The target is the uncharacterized protein MJ0540 from Methanocaldococcus jannaschii.

Target sequence: MEEIIDVKNPKEVIEYLNNIDVDEYVEIYFGRVHVEGRLMHYNDGLIRLVHEKYGIIEVEIEKILDDLLELVHSNGEKRVVLRFY

Starting minibinder: SVEKQTQLIASIIASPPMSEEERMALIKDHIERDPDVILPLLEAVVEEEEKFGKEFVNRVLDLFERMLENPENYEPELRREVREAIARYRQ

Predicted structure:
């Protein structure tokens, strides 16, 4: 059910994000920041997540790569945790 | 670094689609999870006053003052630093 992947090159997250479907759940930890929500849109390095409390959250993935700590992708069947070292 | 943290936090609170109430909730929840982020958040909000407007900035600072009233969550030195920063902005 849960898979943990240790990722040495944060740019690999860009390819992983291309494989996430709309409405699947995403959590991103970078620096001291935590954002999460259902995937609304991902294109050209910009991800939009919908959160029931915070509304629409936009993140420019390229700007957070150096501080990226963890990305969690989940749906009804799986939970994938990318850890960045 | 403090500069990098400030930039990352500013990015999240400046997300264009969020309403002021959603920004306030996001700010509050981050501080409740990690109280040490309150000073970088204060610096980010004050630095972006032209973008957020004076009224919103003061609402954030009022929130911070209310949060500091609970001494269990904040080290005395942190509480003092935040209060001094608020006073400096408002003088």

All structures and outcomes here are computed predictions, and none has been checked by experiment.

## Mutant 1: P16R and D36Q

Given P16R and D36Q, the mutant is expected to bind less well than the starting design, which remains the template. The binder's Pro16, in a loop, and Asp36, in helix 3, only graze target Glu58 and Arg32, respectively. The mutant has no reliable bound structure, so contacts cannot explain the loss.

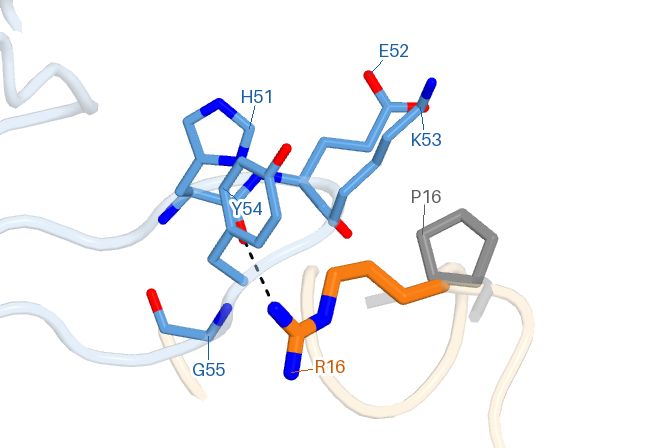
P16R near target His51 to Gly55, with the old binder laid onto the new pose, the old side chain gray, the new one orange and target residues blue. In every panel, a dashed line is a polar contact in that particular model; the description keeps to bonds found in a majority of the models.

## Mutant 2: P17F and D29W

With the template as the baseline, P17F plus D29W lowers predicted affinity. The binder's loop residue Pro17 rests against target Ile56 and Glu58, while its Asp29, in helix 2, forms a salt bridge with target Lys53 and a hydrogen bond to target Tyr54. With bulky aromatics at both positions, the binder cannot be placed with confidence. Neither mutation is kept.

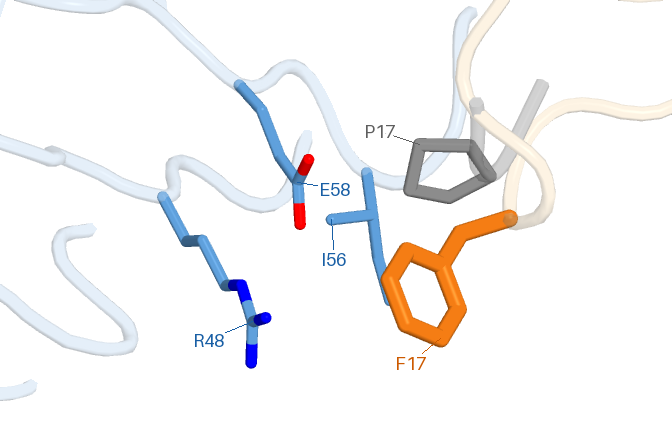
P17F with target Arg48, Ile56 and Glu58.

## Mutant 3: T6M and E22G

In the T6M and E22G mutant, the modelled interaction is greatly strengthened. In binder helix 1, Thr6 has no consistent partner, whereas Met6 brushes target Val33. In helix 2, Glu22 lies against target Tyr54, which glycine hardly reaches. Binder Gln5 also trades packing against target Arg32 for a hydrogen bond to its backbone. These modest shifts do not show which mutation matters, and both enter the template.

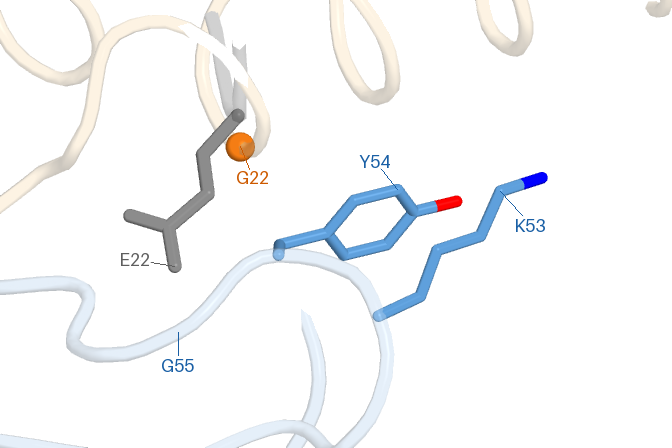
E22G with target Lys53, Tyr54 and Gly55.

## Mutant 4: L26F

The short version for L26F: likely worse binding. Leu26, in binder helix 2, sits against target Tyr54. Phenylalanine keeps that contact and reaches target Val35, but binder Lys4 loses its salt bridges and binder Pro17 leaves target Glu58. The larger ring may nudge the binder out of position, and the template keeps leucine.

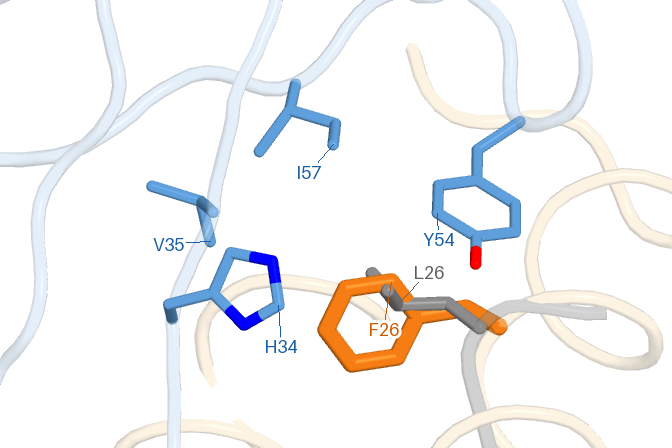
L26F with target His34, Val35, Tyr54 and Ile57.

## Mutant 5: I12F and L26S

Taken as a pair, I12F and L26S are predicted to make binding far weaker than the template's. Ile12, in binder helix 1, nestles against target Phe30 and Val59, and binder Leu26 meets target Tyr54. Phenylalanine could crowd the first site while serine leaves the second underfilled, but there is no dependable bound structure to confirm either idea. Both are dropped.

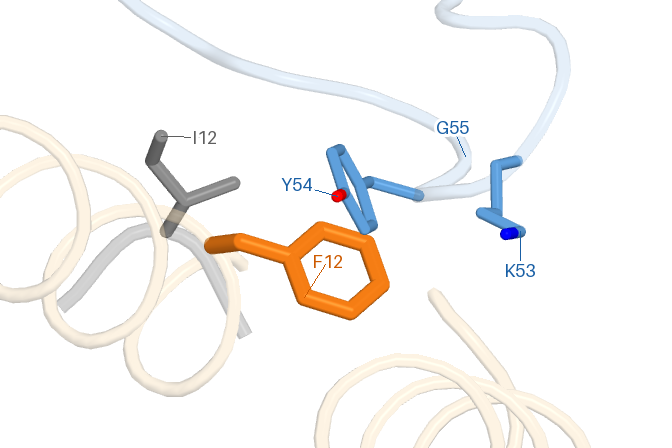
I12F near target Lys53, Tyr54 and Gly55, with the old binder laid onto the new pose.

## Mutant 6: P16S

Given P16S, the mutant is expected to surpass the template in binding. Proline at this binder loop position makes no lasting contact. Serine touches target Ile57 and hydrogen-bonds to the backbone of target Glu58. Unlike proline, it can donate hydrogen bonds, which plausibly suits this accessible stretch of backbone. P16S joins the template.

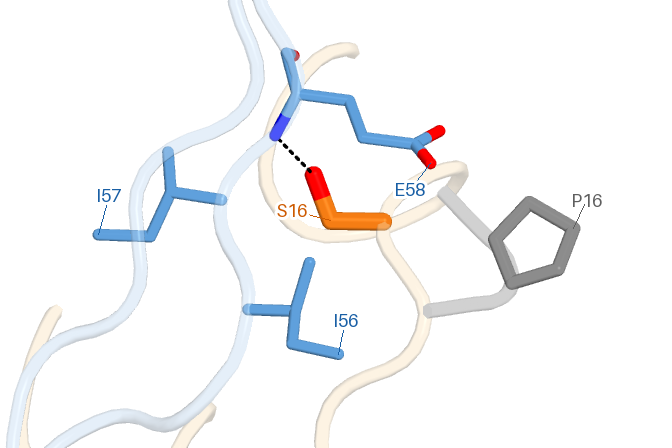
P16S with target Ile56, Ile57 and Glu58, with the old binder laid onto the new pose.

## Mutant 7: K4R

Relative to the template, K4R keeps predicted affinity near baseline. Lys4, in binder helix 1, forms a salt bridge with target Asp67. Arginine retains it and also engages the target's Asp66 and Lys63 backbone, while binder His30 slips off target Val33. Either positive side chain seems adequate beside this acidic patch, and lysine stays.

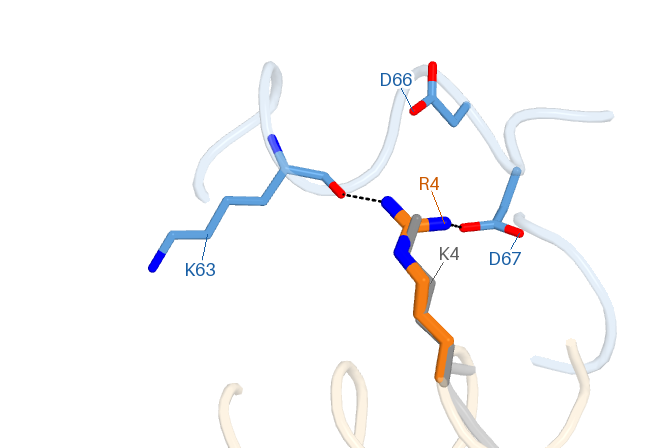
K4R with target Lys63, Asp66 and Asp67.

## Mutant 8: H30F

In the H30F mutant, the modelled interaction is probably weakened. His30, in binder helix 2, touches target Val33 and hydrogen-bonds to the backbone of target His34. Phenylalanine lies against target Arg32 and Val33 but lacks the ring nitrogens needed for that bond, which may explain the apparent cost. The template is unchanged.

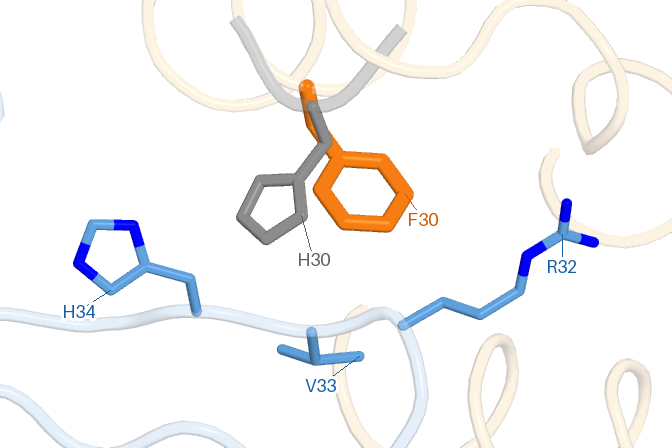
H30F with target Arg32, Val33 and His34.

## Mutant 9: G22Q

The short prediction for G22Q: likely no change in binding. Binder Gly22 only skims target Lys53 and Tyr54, while glutamine restores packing against the tyrosine. Since a long side chain is tolerated, the gain in mutant 3 may owe more to Met6 or to removing a negative charge than to glycine's small size. Gly22 stays.

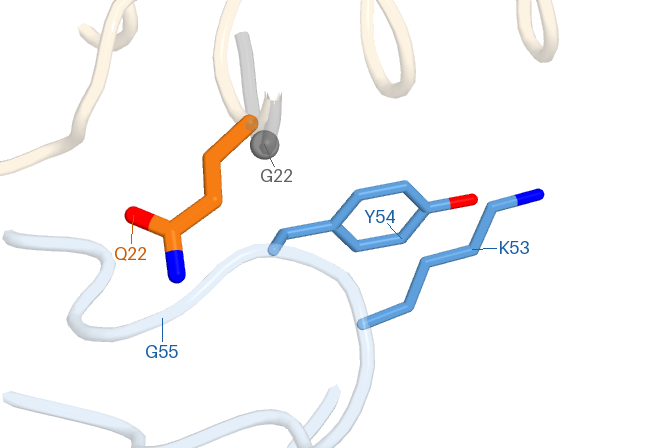
G22Q with target Lys53, Tyr54 and Gly55.

## Mutant 10: H30F and D34N

With H30F and D34N together, the prediction is that the mutant may well bind about as tightly as the template. Binder Phe30 again lacks the backbone hydrogen bond. In the following loop, Asn34 hydrogen-bonds to target Arg32 where Asp34 makes a salt bridge, and binder Asp36 takes over the charge pairing. This rearrangement may offset the probable cost of H30F. Neither mutation is carried forward.

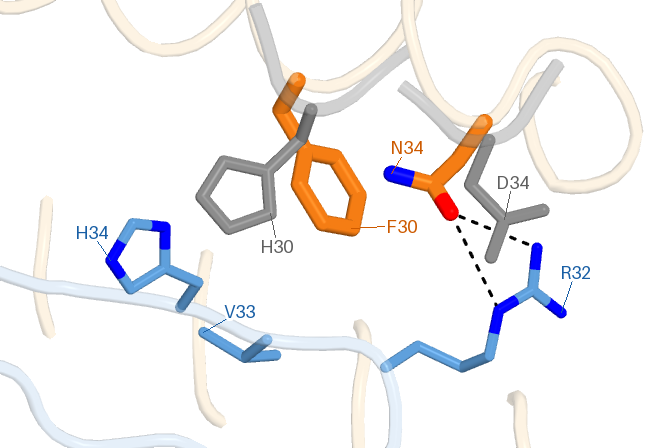
H30F and D34N with target Arg32, Val33 and His34.

## Mutant 11: A25V and L26Y

Given A25V and L26Y, the mutant is expected to fall short of the template in binding. In binder helix 2, Ala25 contacts target Lys53 and Tyr54, but valine keeps only the latter. Binder Tyr26 retains leucine's contact with target Tyr54, adding target Ile57 and a hydrogen bond to the target's His34 backbone. As with L26F, an aromatic ring may be too bulky, though valine could contribute. Both are discarded.

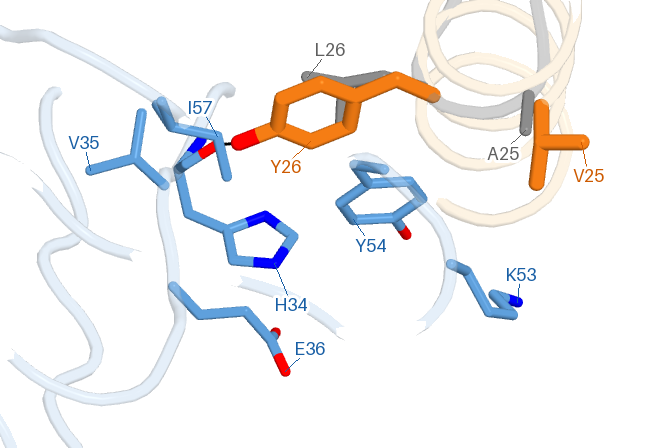
L26Y and A25V with target His34, Val35, Glu36, Lys53, Tyr54 and Ile57.

## Mutant 12: R33Y

Compared with the template, R33Y lowers computed affinity. Arg33, at the end of binder helix 2, leans on target His34, whereas tyrosine finds no stable partner. Binder Ala25 also loses touch with target Lys53. The flexible arginine presumably reaches a surface that the rigid ring cannot, and it is retained.

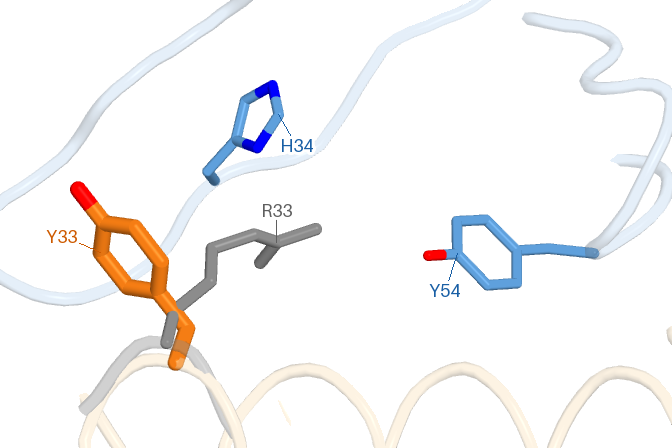
R33Y with target His34 and Tyr54.

## Mutant 13: D29W

In the D29W mutant, the predicted interaction is weakened. Binder Asp29 gives up its salt bridge to target Lys53 and its hydrogen bond and packing with target Tyr54, and tryptophan settles against target His34 instead. Aromatic bulk appears to be a poor substitute for these polar contacts, which may also bear on mutant 2. Asp29 stays.

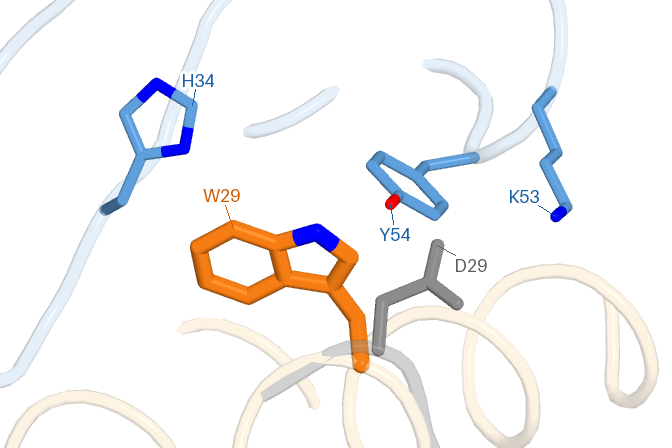
D29W with target His34, Lys53 and Tyr54.

## Mutant 14: P17K and L26F

The short version for P17K with L26F: far worse predicted binding. Binder Lys17 exchanges proline's packing against target Ile56 and Glu58 for a backbone-to-backbone hydrogen bond with that isoleucine. Binder Phe26 again meets target Val35 and Tyr54, while binder Ile12 loses target Val59. The drop exceeds that of L26F alone, suggesting that Pro17 matters, although the templates differ. Neither mutation is kept.

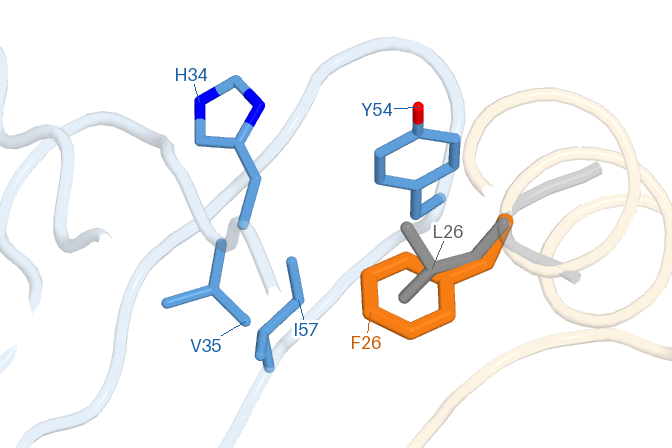
L26F with target His34, Val35, Tyr54 and Ile57.

## Mutant 15: I9L

Taken alone, I9L is predicted to give tighter binding than the template. Both isoleucine and leucine at this position in binder helix 1 contact target Val33. With leucine, binder Met6 and Asp34 also press against target Arg32. Leucine branches farther from the backbone and generally suits helices better, so it may let this region seat more snugly. I9L is adopted.

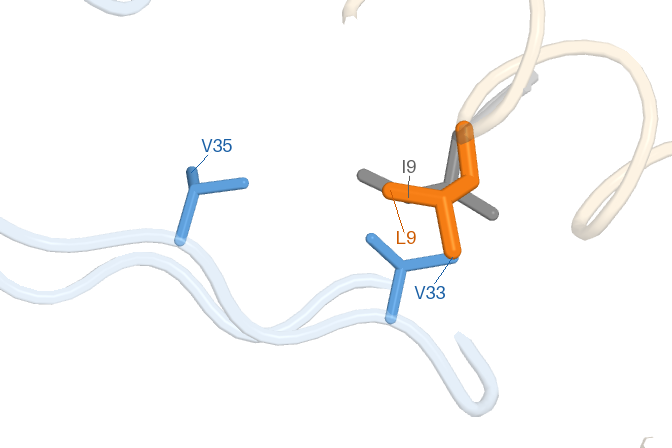
I9L with target Val33 and Val35.

## Final design and target preferences

The best design carries T6M, I9L, P16S and E22G. It is predicted to bind far better than the start, with a confidently modelled interface.

Final sequence: SVEKQMQLLASIIASSPMSEEGRMALIKDHIERDPDVILPLLEAVVEEEEKFGKEFVNRVLDLFERMLENPENYEPELRREVREAIARYRQ

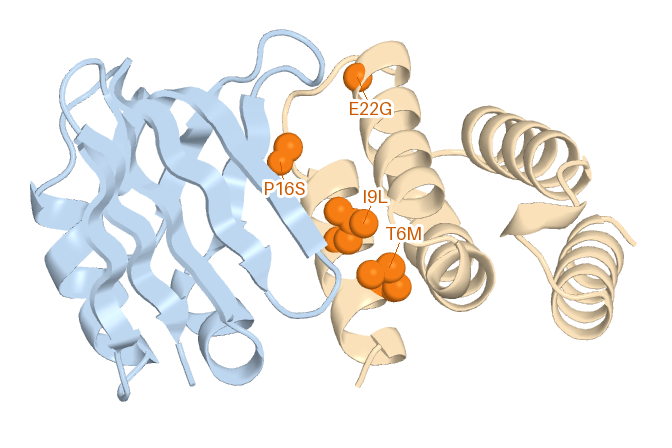
The final complex, with the target pale blue, the binder pale orange and side chains that differ from the start as orange spheres.

The predictions favor aliphatic side chains on binder helix 1: Leu8, Leu9 and Ile12 cover target Phe30, Val33 and Val59, while binder Gln5 and Met6 engage target Arg32. In the following loop, they favor a small polar serine at 16 and proline at 17, facing target Ile56 to Glu58.

On binder helix 2, they favor compact nonpolar Ala25 and Leu26 against target Tyr54, acidic Asp29 toward target Lys53, and Arg33 and probably His30 beside target His34. Binder position 4 accepts lysine or arginine, and position 22 accepts glycine or glutamine.

The predictions argue against aromatic residues at binder positions 26, 29 and 33. They also discourage replacing binder Ile12 or Pro17, though that evidence comes only from double mutants. A larger side chain that adds local contacts is generally not favored if it disturbs those already in place.